The target is L-rhamnose mutarotase from an Acidobacteriota bacterium.

Target sequence: MRQAFILTIRPGMEERYRETHRAVWPELIVEASRAGIRNHSSFVNGRTVFVYVEADNIDEANEKLMQVPIKLRWNKFMEDILEPGSTPLEEVFHMD

Starting nanobody, numbered sequentially along the chain: EVQLVESGGGLVQAGGSLRLSCVASGITLEDDALAWYRQPPGNERDWVATIVDDITIYADSVKGRFTVSRDNAKNTLYLQMNSLEPEDTATYYCWDHDDRIWGQGTLVTVSS

Modelled complex:
Amino acid sequence: MRQAFILTIRPGMEERYRETHRAVWPELIVEASRAGIRNHSSFVNGRTVFVYVEADNIDEANEKLMQVPIKLRWNKFMEDILEPGSTPLEEVFHMD
Amino acid sequence: EVQLVESGGGLVQAGGSLRLSCVASGITLEDDALAWYRQPPGNERDWVATIVDDITIYADSVKGRFTVSRDNAKNTLYLQMNSLEPEDTATYYCWDHDDRIWGQGTLVTVSS
């Protein structure tokens, strides 16, 4: 299964967002993989972040991640960098 | 002054054990996300283990052999290392995610 959504970077935090994502916490990567996330890409244009993820069950993977303390700390760490909320995107085409 | 100070490194034979300590001063470790990293000779720092809210997380290379813990009363983070292998040879650092501070490192050498 695939999921995509948009996040918004707070004004002036564009380089800070890039900096933190060049060194994503290894614990978070391990826990995301254990929760079933197989591919995670973040793309940036200006203040817009485009996130793409894959998992066998997206809802189950996201539910598992919400129980992980290091993920909650990452989310708190990002509060000064990202505006709250996300914009879900509809998949309108897929090719293997 | 805020410091993290690692100790307990040394020379040990393969299959042996060591316990590393990281003592904090000027900050309180309780409630912080705390990690051990290691830097093998000539390589980058690699993540080893983390403890946060009494939940522990390990790199695959050390899982089942290493145990991270903390003693909040002593303001100390520990790493118990068992079944040591030559590939575990590195300088070991403690890291506080919340305060974003490194220790000075302690050298562990594992001989065959």

Nothing here has been measured: every structure and every effect on binding is a computed prediction.

## Trial 1: V52I+D53N+I55V

The V52I+D53N+I55V variant is predicted to be less able to bind the target than the starting design. In the binder's CDR2 loop, Val52 rests against target Pro69, Ile70 and Arg73, while Asp53 and Ile55 meet that same proline. Asp53 also forms a salt bridge to target Arg73, which neutral asparagine cannot make. The variant has no reliable bound structure, however, and no single edit can be blamed.

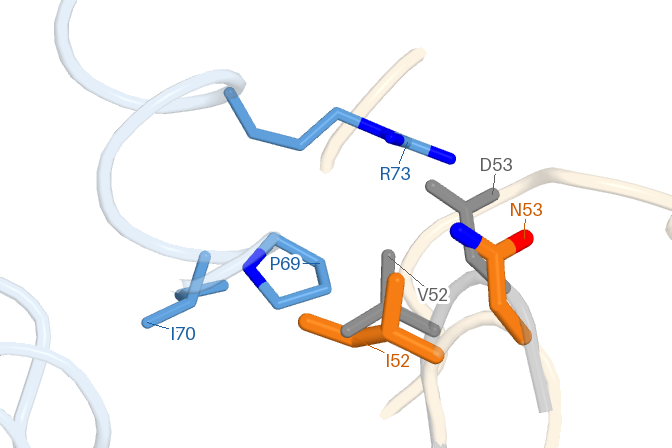
V52I and D53N near target Pro69, Ile70 and Arg73, with old side chains gray, new ones orange and target residues blue. The close-ups each come from a single predicted structure, whose polar contacts are dashed; only those that persist from model to model count as bonds in the text.

## Trial 2: I57F+Y58H+D98N

Introducing I57F+Y58H+D98N sharply lowers predicted affinity. Binder Ile57 lies against target Glu27, Glu31 and Ile70, and binder Tyr58 only grazes target Arg34. In CDR3, Asp98 pairs with target Arg73. Crowding by phenylalanine or loss of that charge pair could be responsible, but the new contacts cannot be placed. The starting design remains the running best.

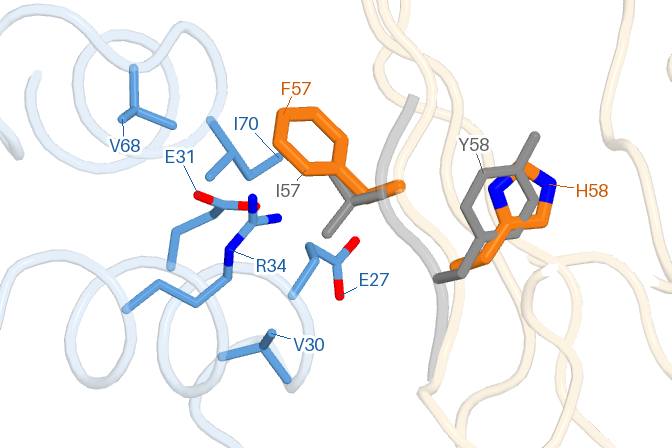
I57F and Y58H with target Glu27, Glu31, Arg34 and Ile70.

## Trial 3: D31S

After D31S, the binder is modelled as holding the target far more loosely than the running best does, with no settled position. Asp31, in CDR1, hydrogen-bonds to target Arg73 through its backbone. Serine has the same backbone, so this contact alone does not explain the loss. The aspartate's charge or its influence on loop shape may matter.

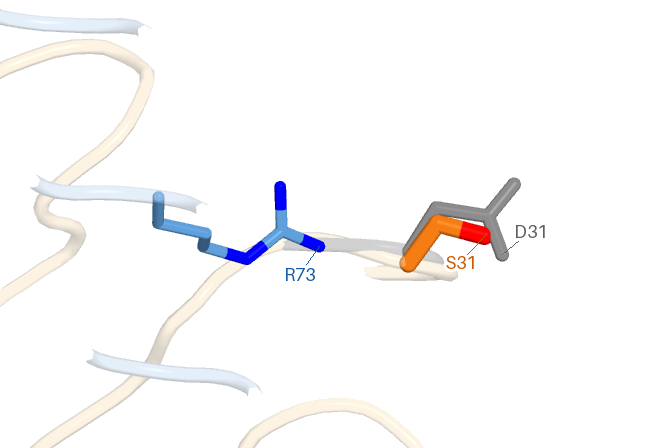
D31S laid onto the earlier pose, beside target Arg73.

## Trial 4: T50Y+Y58Q

With T50Y+Y58Q, the prediction is a much looser binder. Binder Thr50 both touches and hydrogen-bonds to target Glu27, whereas binder Tyr58 is peripheral. Tyrosine keeps a hydroxyl at position 50 but holds it much farther out, on a bulky ring. That may spoil the fit, though no dependable complex emerges to show it.

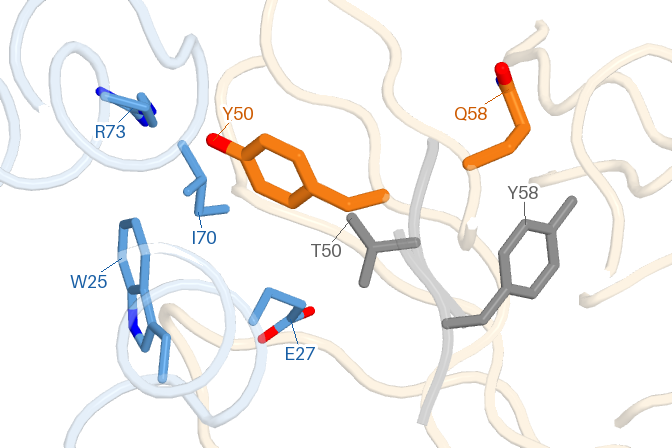
T50Y and Y58Q with target Trp25, Glu27, Ile70 and Arg73.

## Trial 5: D32N+I57T

With D32N+I57T in place, binding is expected to fall steeply from the running best. Binder Asp32 only skims target Arg73, but binder Ile57 sits among target Glu27, Glu31 and Ile70. Threonine offers less hydrophobic surface there, and asparagine removes a negative charge near the arginine. Either could contribute, and the variant's placement is uncertain.

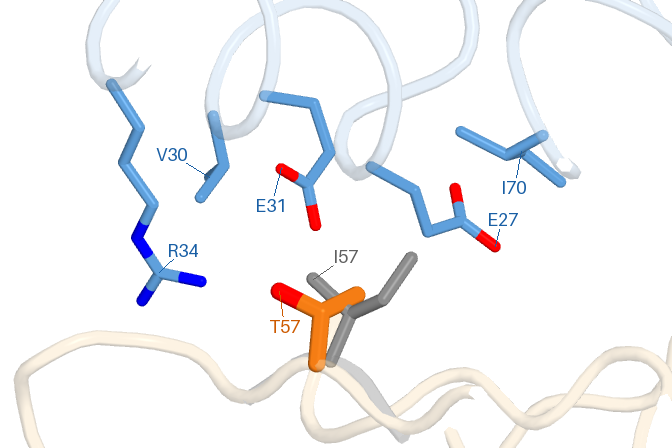
I57T laid onto the earlier pose, near target Glu27, Glu31 and Ile70.

## Trial 6: D31E+D32V+D53N

The modelled interaction of the D31E+D32V+D53N variant loses a great deal of strength, and its geometry is unresolved. The binder's aspartates at these positions all border target Arg73: Asp31 through a backbone hydrogen bond, Asp32 glancingly and Asp53 through a salt bridge. Only position 31 stays acidic, so weaker attraction to the arginine is one possible cause.

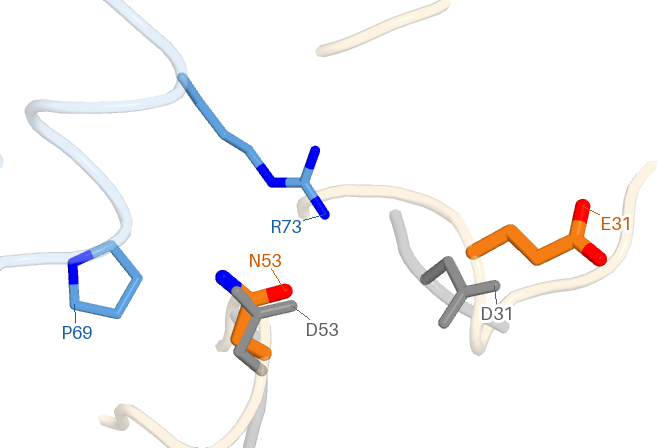
D53N and D31E laid onto the earlier pose, near target Pro69 and Arg73.

## Trial 7: V52Q+H97R+R100Y

The V52Q+H97R+R100Y variant is predicted to be far less able to bind. Polar glutamine replaces binder Val52 beside the hydrophobic Pro69 and Ile70 of the target. In CDR3, His97 touches target Trp25 and hydrogen-bonds to target Glu27, while Arg100 sits near the like-charged target Arg16. Any relief of that repulsion is not enough, and without a credible complex the effects cannot be separated.

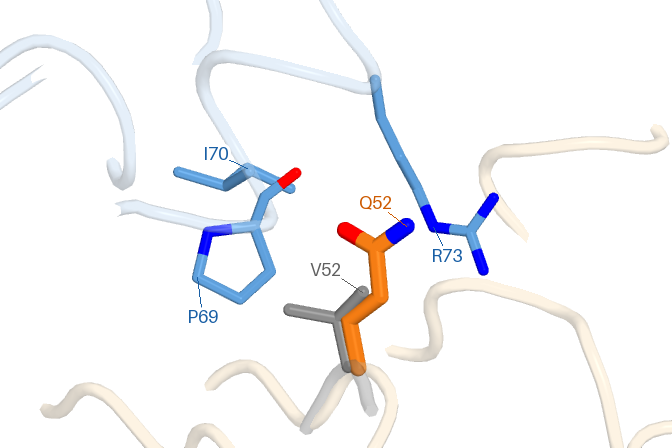
V52Q laid onto the earlier pose, facing target Pro69, Ile70 and Arg73.

## Trial 8: I55F+D98P

Introducing I55F+D98P greatly lowers computed affinity and leaves no convincing bound arrangement. Phenylalanine replaces the binder isoleucine that leans on target Pro69. Proline removes the salt bridge from binder Asp98 to target Arg73 and restricts the CDR3 backbone. That is a plausible cost, although neither edit is tested alone.

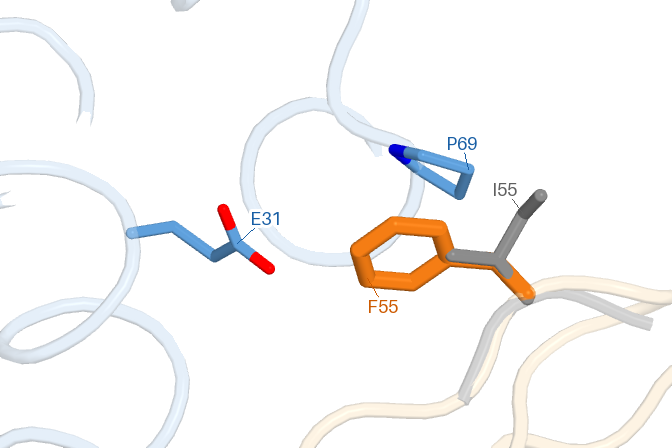
I55F laid onto the earlier pose, near target Glu31 and Pro69.

## Trial 9: A33I+V52I+H97R

After A33I+V52I+H97R, the binder is predicted to hold the target more tightly, and this becomes the running best. Binder Ala33 touched only target Arg73, but isoleucine also reaches target Trp25 and Ile70, apparently filling spare hydrophobic space. Binder Ile52 keeps the valine's partners. Binder Arg97 stays against target Trp25 and trades histidine's hydrogen bond to target Glu27 for a salt bridge.

The credit belongs to the set. V52I and H97R each appeared in a losing combination earlier, which shows how little a group's failure says about one member.

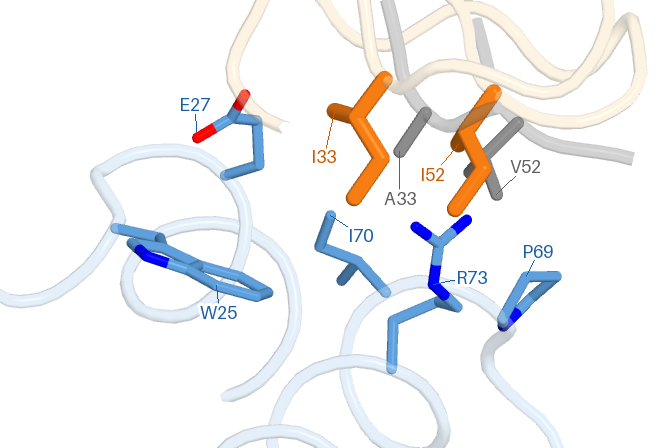
V52I and A33I with target Trp25, Pro69, Ile70 and Arg73.

## Trial 10: I55V

For I55V, the prediction is a tighter binder, and the edit is carried forward. In the running best, binder Ile55 has come to make only marginal contact with target Pro69. Valine, though shorter, sits properly against the ring, perhaps because it lets the loop settle closer. This edit was also part of trial 1, but here it is isolated, on a different background.

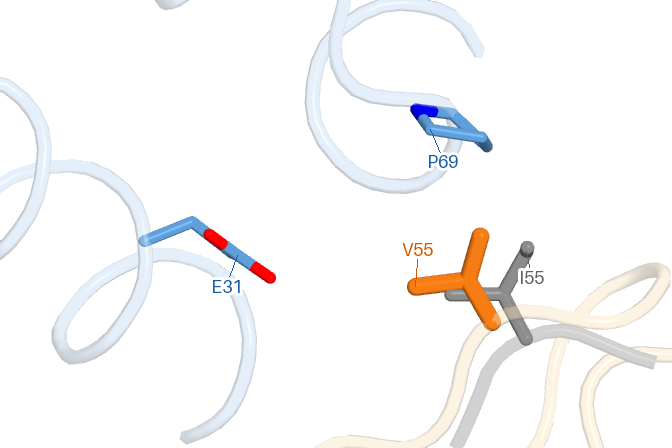
I55V beside target Glu31 and Pro69.

## Trial 11: T50A+I57L

With T50A+I57L, binding is expected to decrease sharply. Binder Ala50 still touches target Glu27 but lacks threonine's hydrogen-bonding hydroxyl. Binder Leu57 keeps target Glu27 and Glu31 but loses Val30 and Ile70, both of which isoleucine reaches in the running best. A new hydrogen bond from framework Trp47 to target Glu27 does not compensate. Leucine and isoleucine are isomers, so the lost packing suggests that branching matters here.

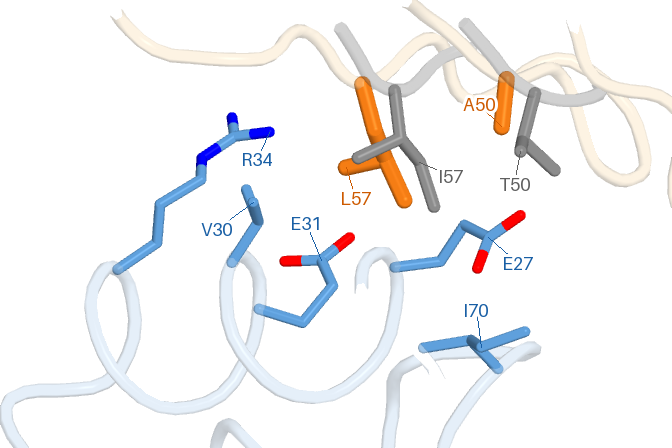
I57L and T50A with target Glu27, Val30, Glu31 and Ile70.

## Trial 12: D53M+I57Y+R97F

The computed interaction of the D53M+I57Y+R97F variant is far weaker than that of the running best. Binder Asp53 by now has no salt bridge and just brushes target Pro69. The other edits put rings in place of the well-packed binder Ile57 and of binder Arg97, the partner of target Glu27. These seem likelier causes, but no trustworthy structure is available to check.

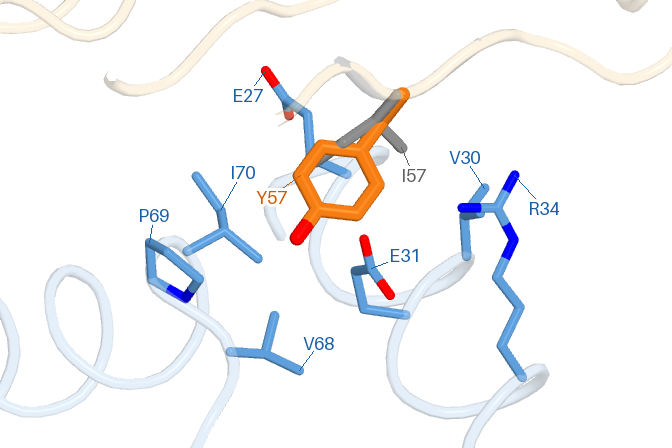
I57Y laid onto the earlier pose, among target Glu27, Val30, Glu31 and Ile70.

## Trial 13: I52D+R97Y

The I52D+R97Y variant is predicted to be much less able to bind, and it finds no clear docking position. Aspartate at binder position 52 might seem suited to target Arg73, but it also puts a charge against target Pro69 and Ile70. Tyrosine at binder position 97 could lie against target Trp25, yet it cannot form a salt bridge with target Glu27.

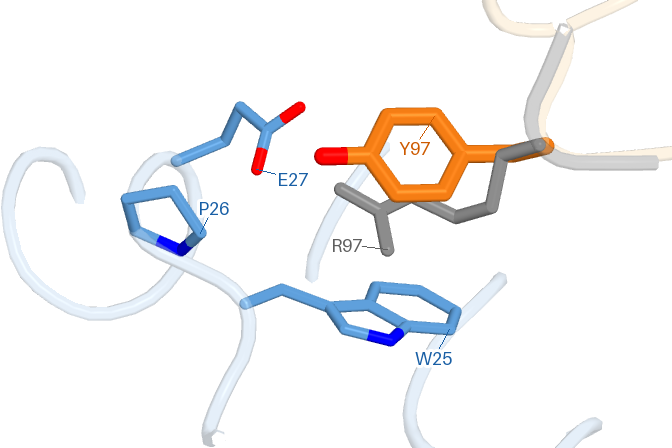
R97Y laid onto the earlier pose, near target Trp25, Pro26 and Glu27.

## Trial 14: I57Q+R97L

Introducing I57Q+R97L causes a large drop in predicted affinity. Binder position 57 turns polar where isoleucine covered target Val30 and Ile70, while position 97 turns hydrophobic where arginine paired with target Glu27. Both changes look mismatched to their surroundings, although the resulting contacts are unknown.

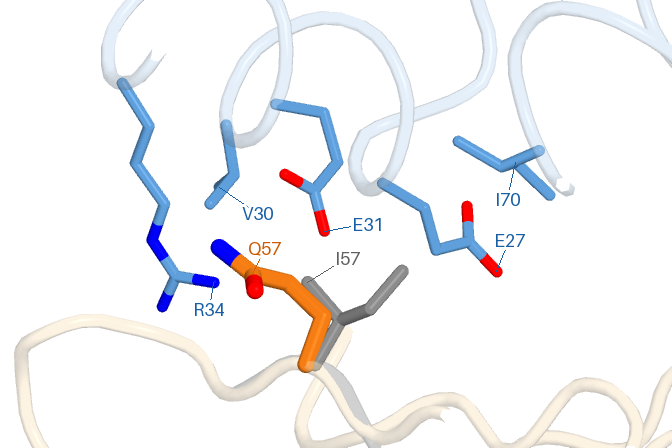
I57Q laid onto the earlier pose, near target Glu27, Val30, Glu31 and Ile70.

## Trial 15: I52L+R97V+D98E

After I52L+R97V+D98E, the modelled hold on the target is far looser, with no well-defined complex. Leucine keeps binder position 52 hydrophobic beside target Pro69 and Ile70, and glutamate keeps position 98 acidic for target Arg73, though both change shape. Valine is the most drastic change, giving up the reach and charge that binder Arg97 brings to target Trp25 and Glu27.

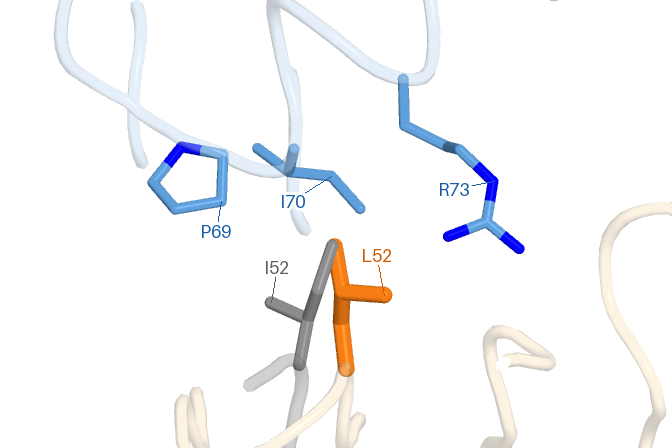
I52L with target Pro69, Ile70 and Arg73.

## Trial 16: R97Y+D98E

With R97Y+D98E, the prediction is again a much looser binder of uncertain placement. Tyrosine removes the CDR3 salt bridge to target Glu27, and the longer glutamate may misalign the one to target Arg73. Every replacement of binder Arg97 has accompanied a large loss, which suggests that it matters, though it is never replaced alone.

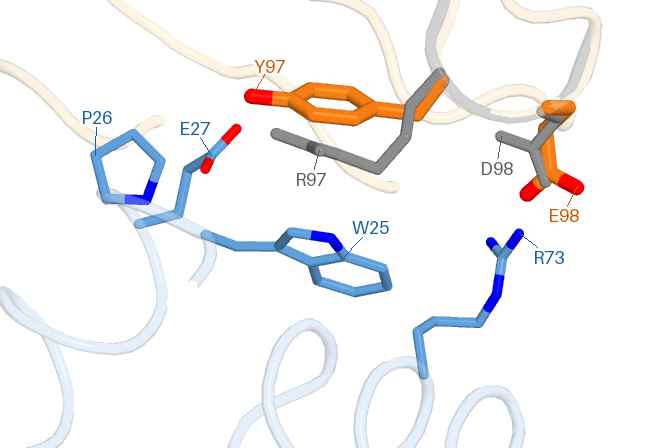
R97Y and D98E laid onto the earlier pose, near target Trp25, Glu27 and Arg73.

## Trial 17: D53E+V55Y

With D53E+V55Y, binding is expected to increase, and both edits join the running best. Binder Val55 touched only target Pro69. Tyrosine spreads across target Glu31, Val68, Pro69 and Ile70 and hydrogen-bonds to the glutamate, while binder Ile57 gives up its contact with target Ile70. Binder Glu53 makes no lasting contact, so the tyrosine is the likelier source of the gain. Its ring and hydroxyl suit a hydrophobic patch with an acidic edge.

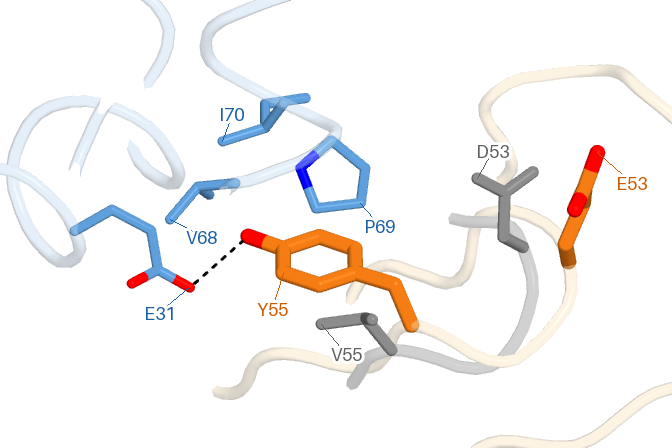
V55Y and D53E with target Glu31, Val68, Pro69 and Ile70.

## Trial 18: I52R

The I52R variant's predicted interaction loses much of the running best's strength, and no reliable complex is found. Binder Ile52 at this stage nestles against target Pro69 and Ile70. Arginine is probably too long and polar for that spot, and it brings positive charge near target Arg73.

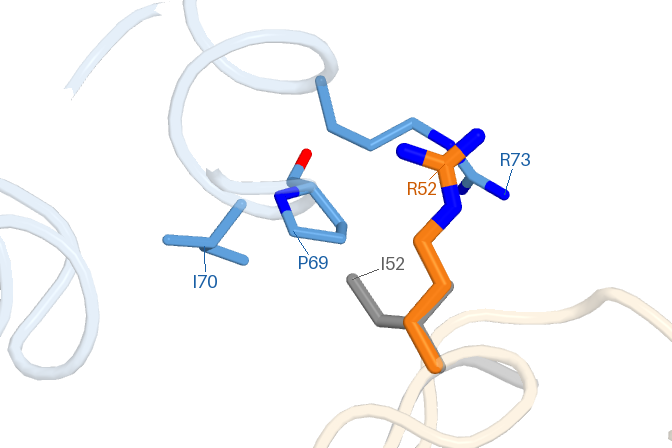
I52R laid onto the earlier pose, facing target Pro69, Ile70 and Arg73.

## The resulting design

The best design overall comes from trial 17 and differs from the start by A33I+V52I+D53E+I55Y+H97R. It is predicted to bind far better than the starting nanobody, with a confidently modelled interface.

Final sequence: EVQLVESGGGLVQAGGSLRLSCVASGITLEDDILAWYRQPPGNERDWVATIIEDYTIYADSVKGRFTVSRDNAKNTLYLQMNSLEPEDTATYYCWDRDDRIWGQGTLVTVSS

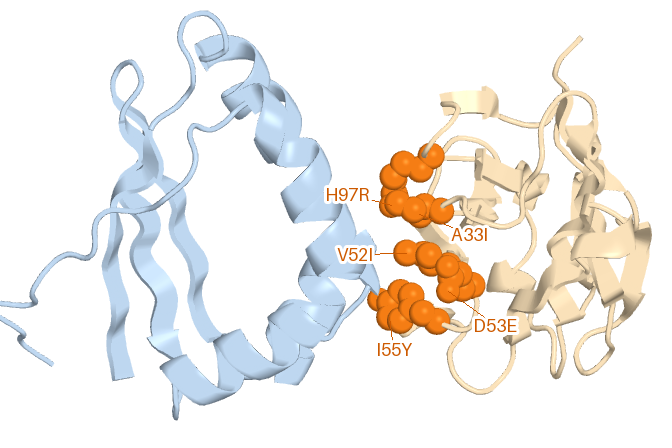
The whole final complex, with the target pale blue, the binder pale orange and side chains that differ from the start as orange spheres.

## What this target wants

The predictions favor branched hydrophobic side chains against the target's largely helical site. Binder Ile33 covers target Trp25, Ile70 and Arg73, binder Ile52 meets target Pro69 and Ile70, and binder Ile57 lies along target Glu27, Val30 and Glu31. The binder's framework Trp47 adds contact with target Pro26, Glu27 and Val30. At binder position 55, the favored residue is tyrosine, which combines broad packing with a hydrogen bond to target Glu31.

Around this packing, the predictions favor matched polar partners. Target Glu27 takes a hydrogen bond from binder Thr50 and a salt bridge from binder Arg97. Target Arg73 pairs with binder Asp98 and bonds to the backbone of binder Asp31.

The clearest changes to avoid, each tested alone, are serine at binder position 31 and arginine at 52. Evidence from combined edits also argues against other polar residues at 52, replacing Thr50, Ile57 or Asp98, and uncharged residues at 97. Binder Lys63 remains close to the like-charged target Arg34, and whether changing it would help is untested.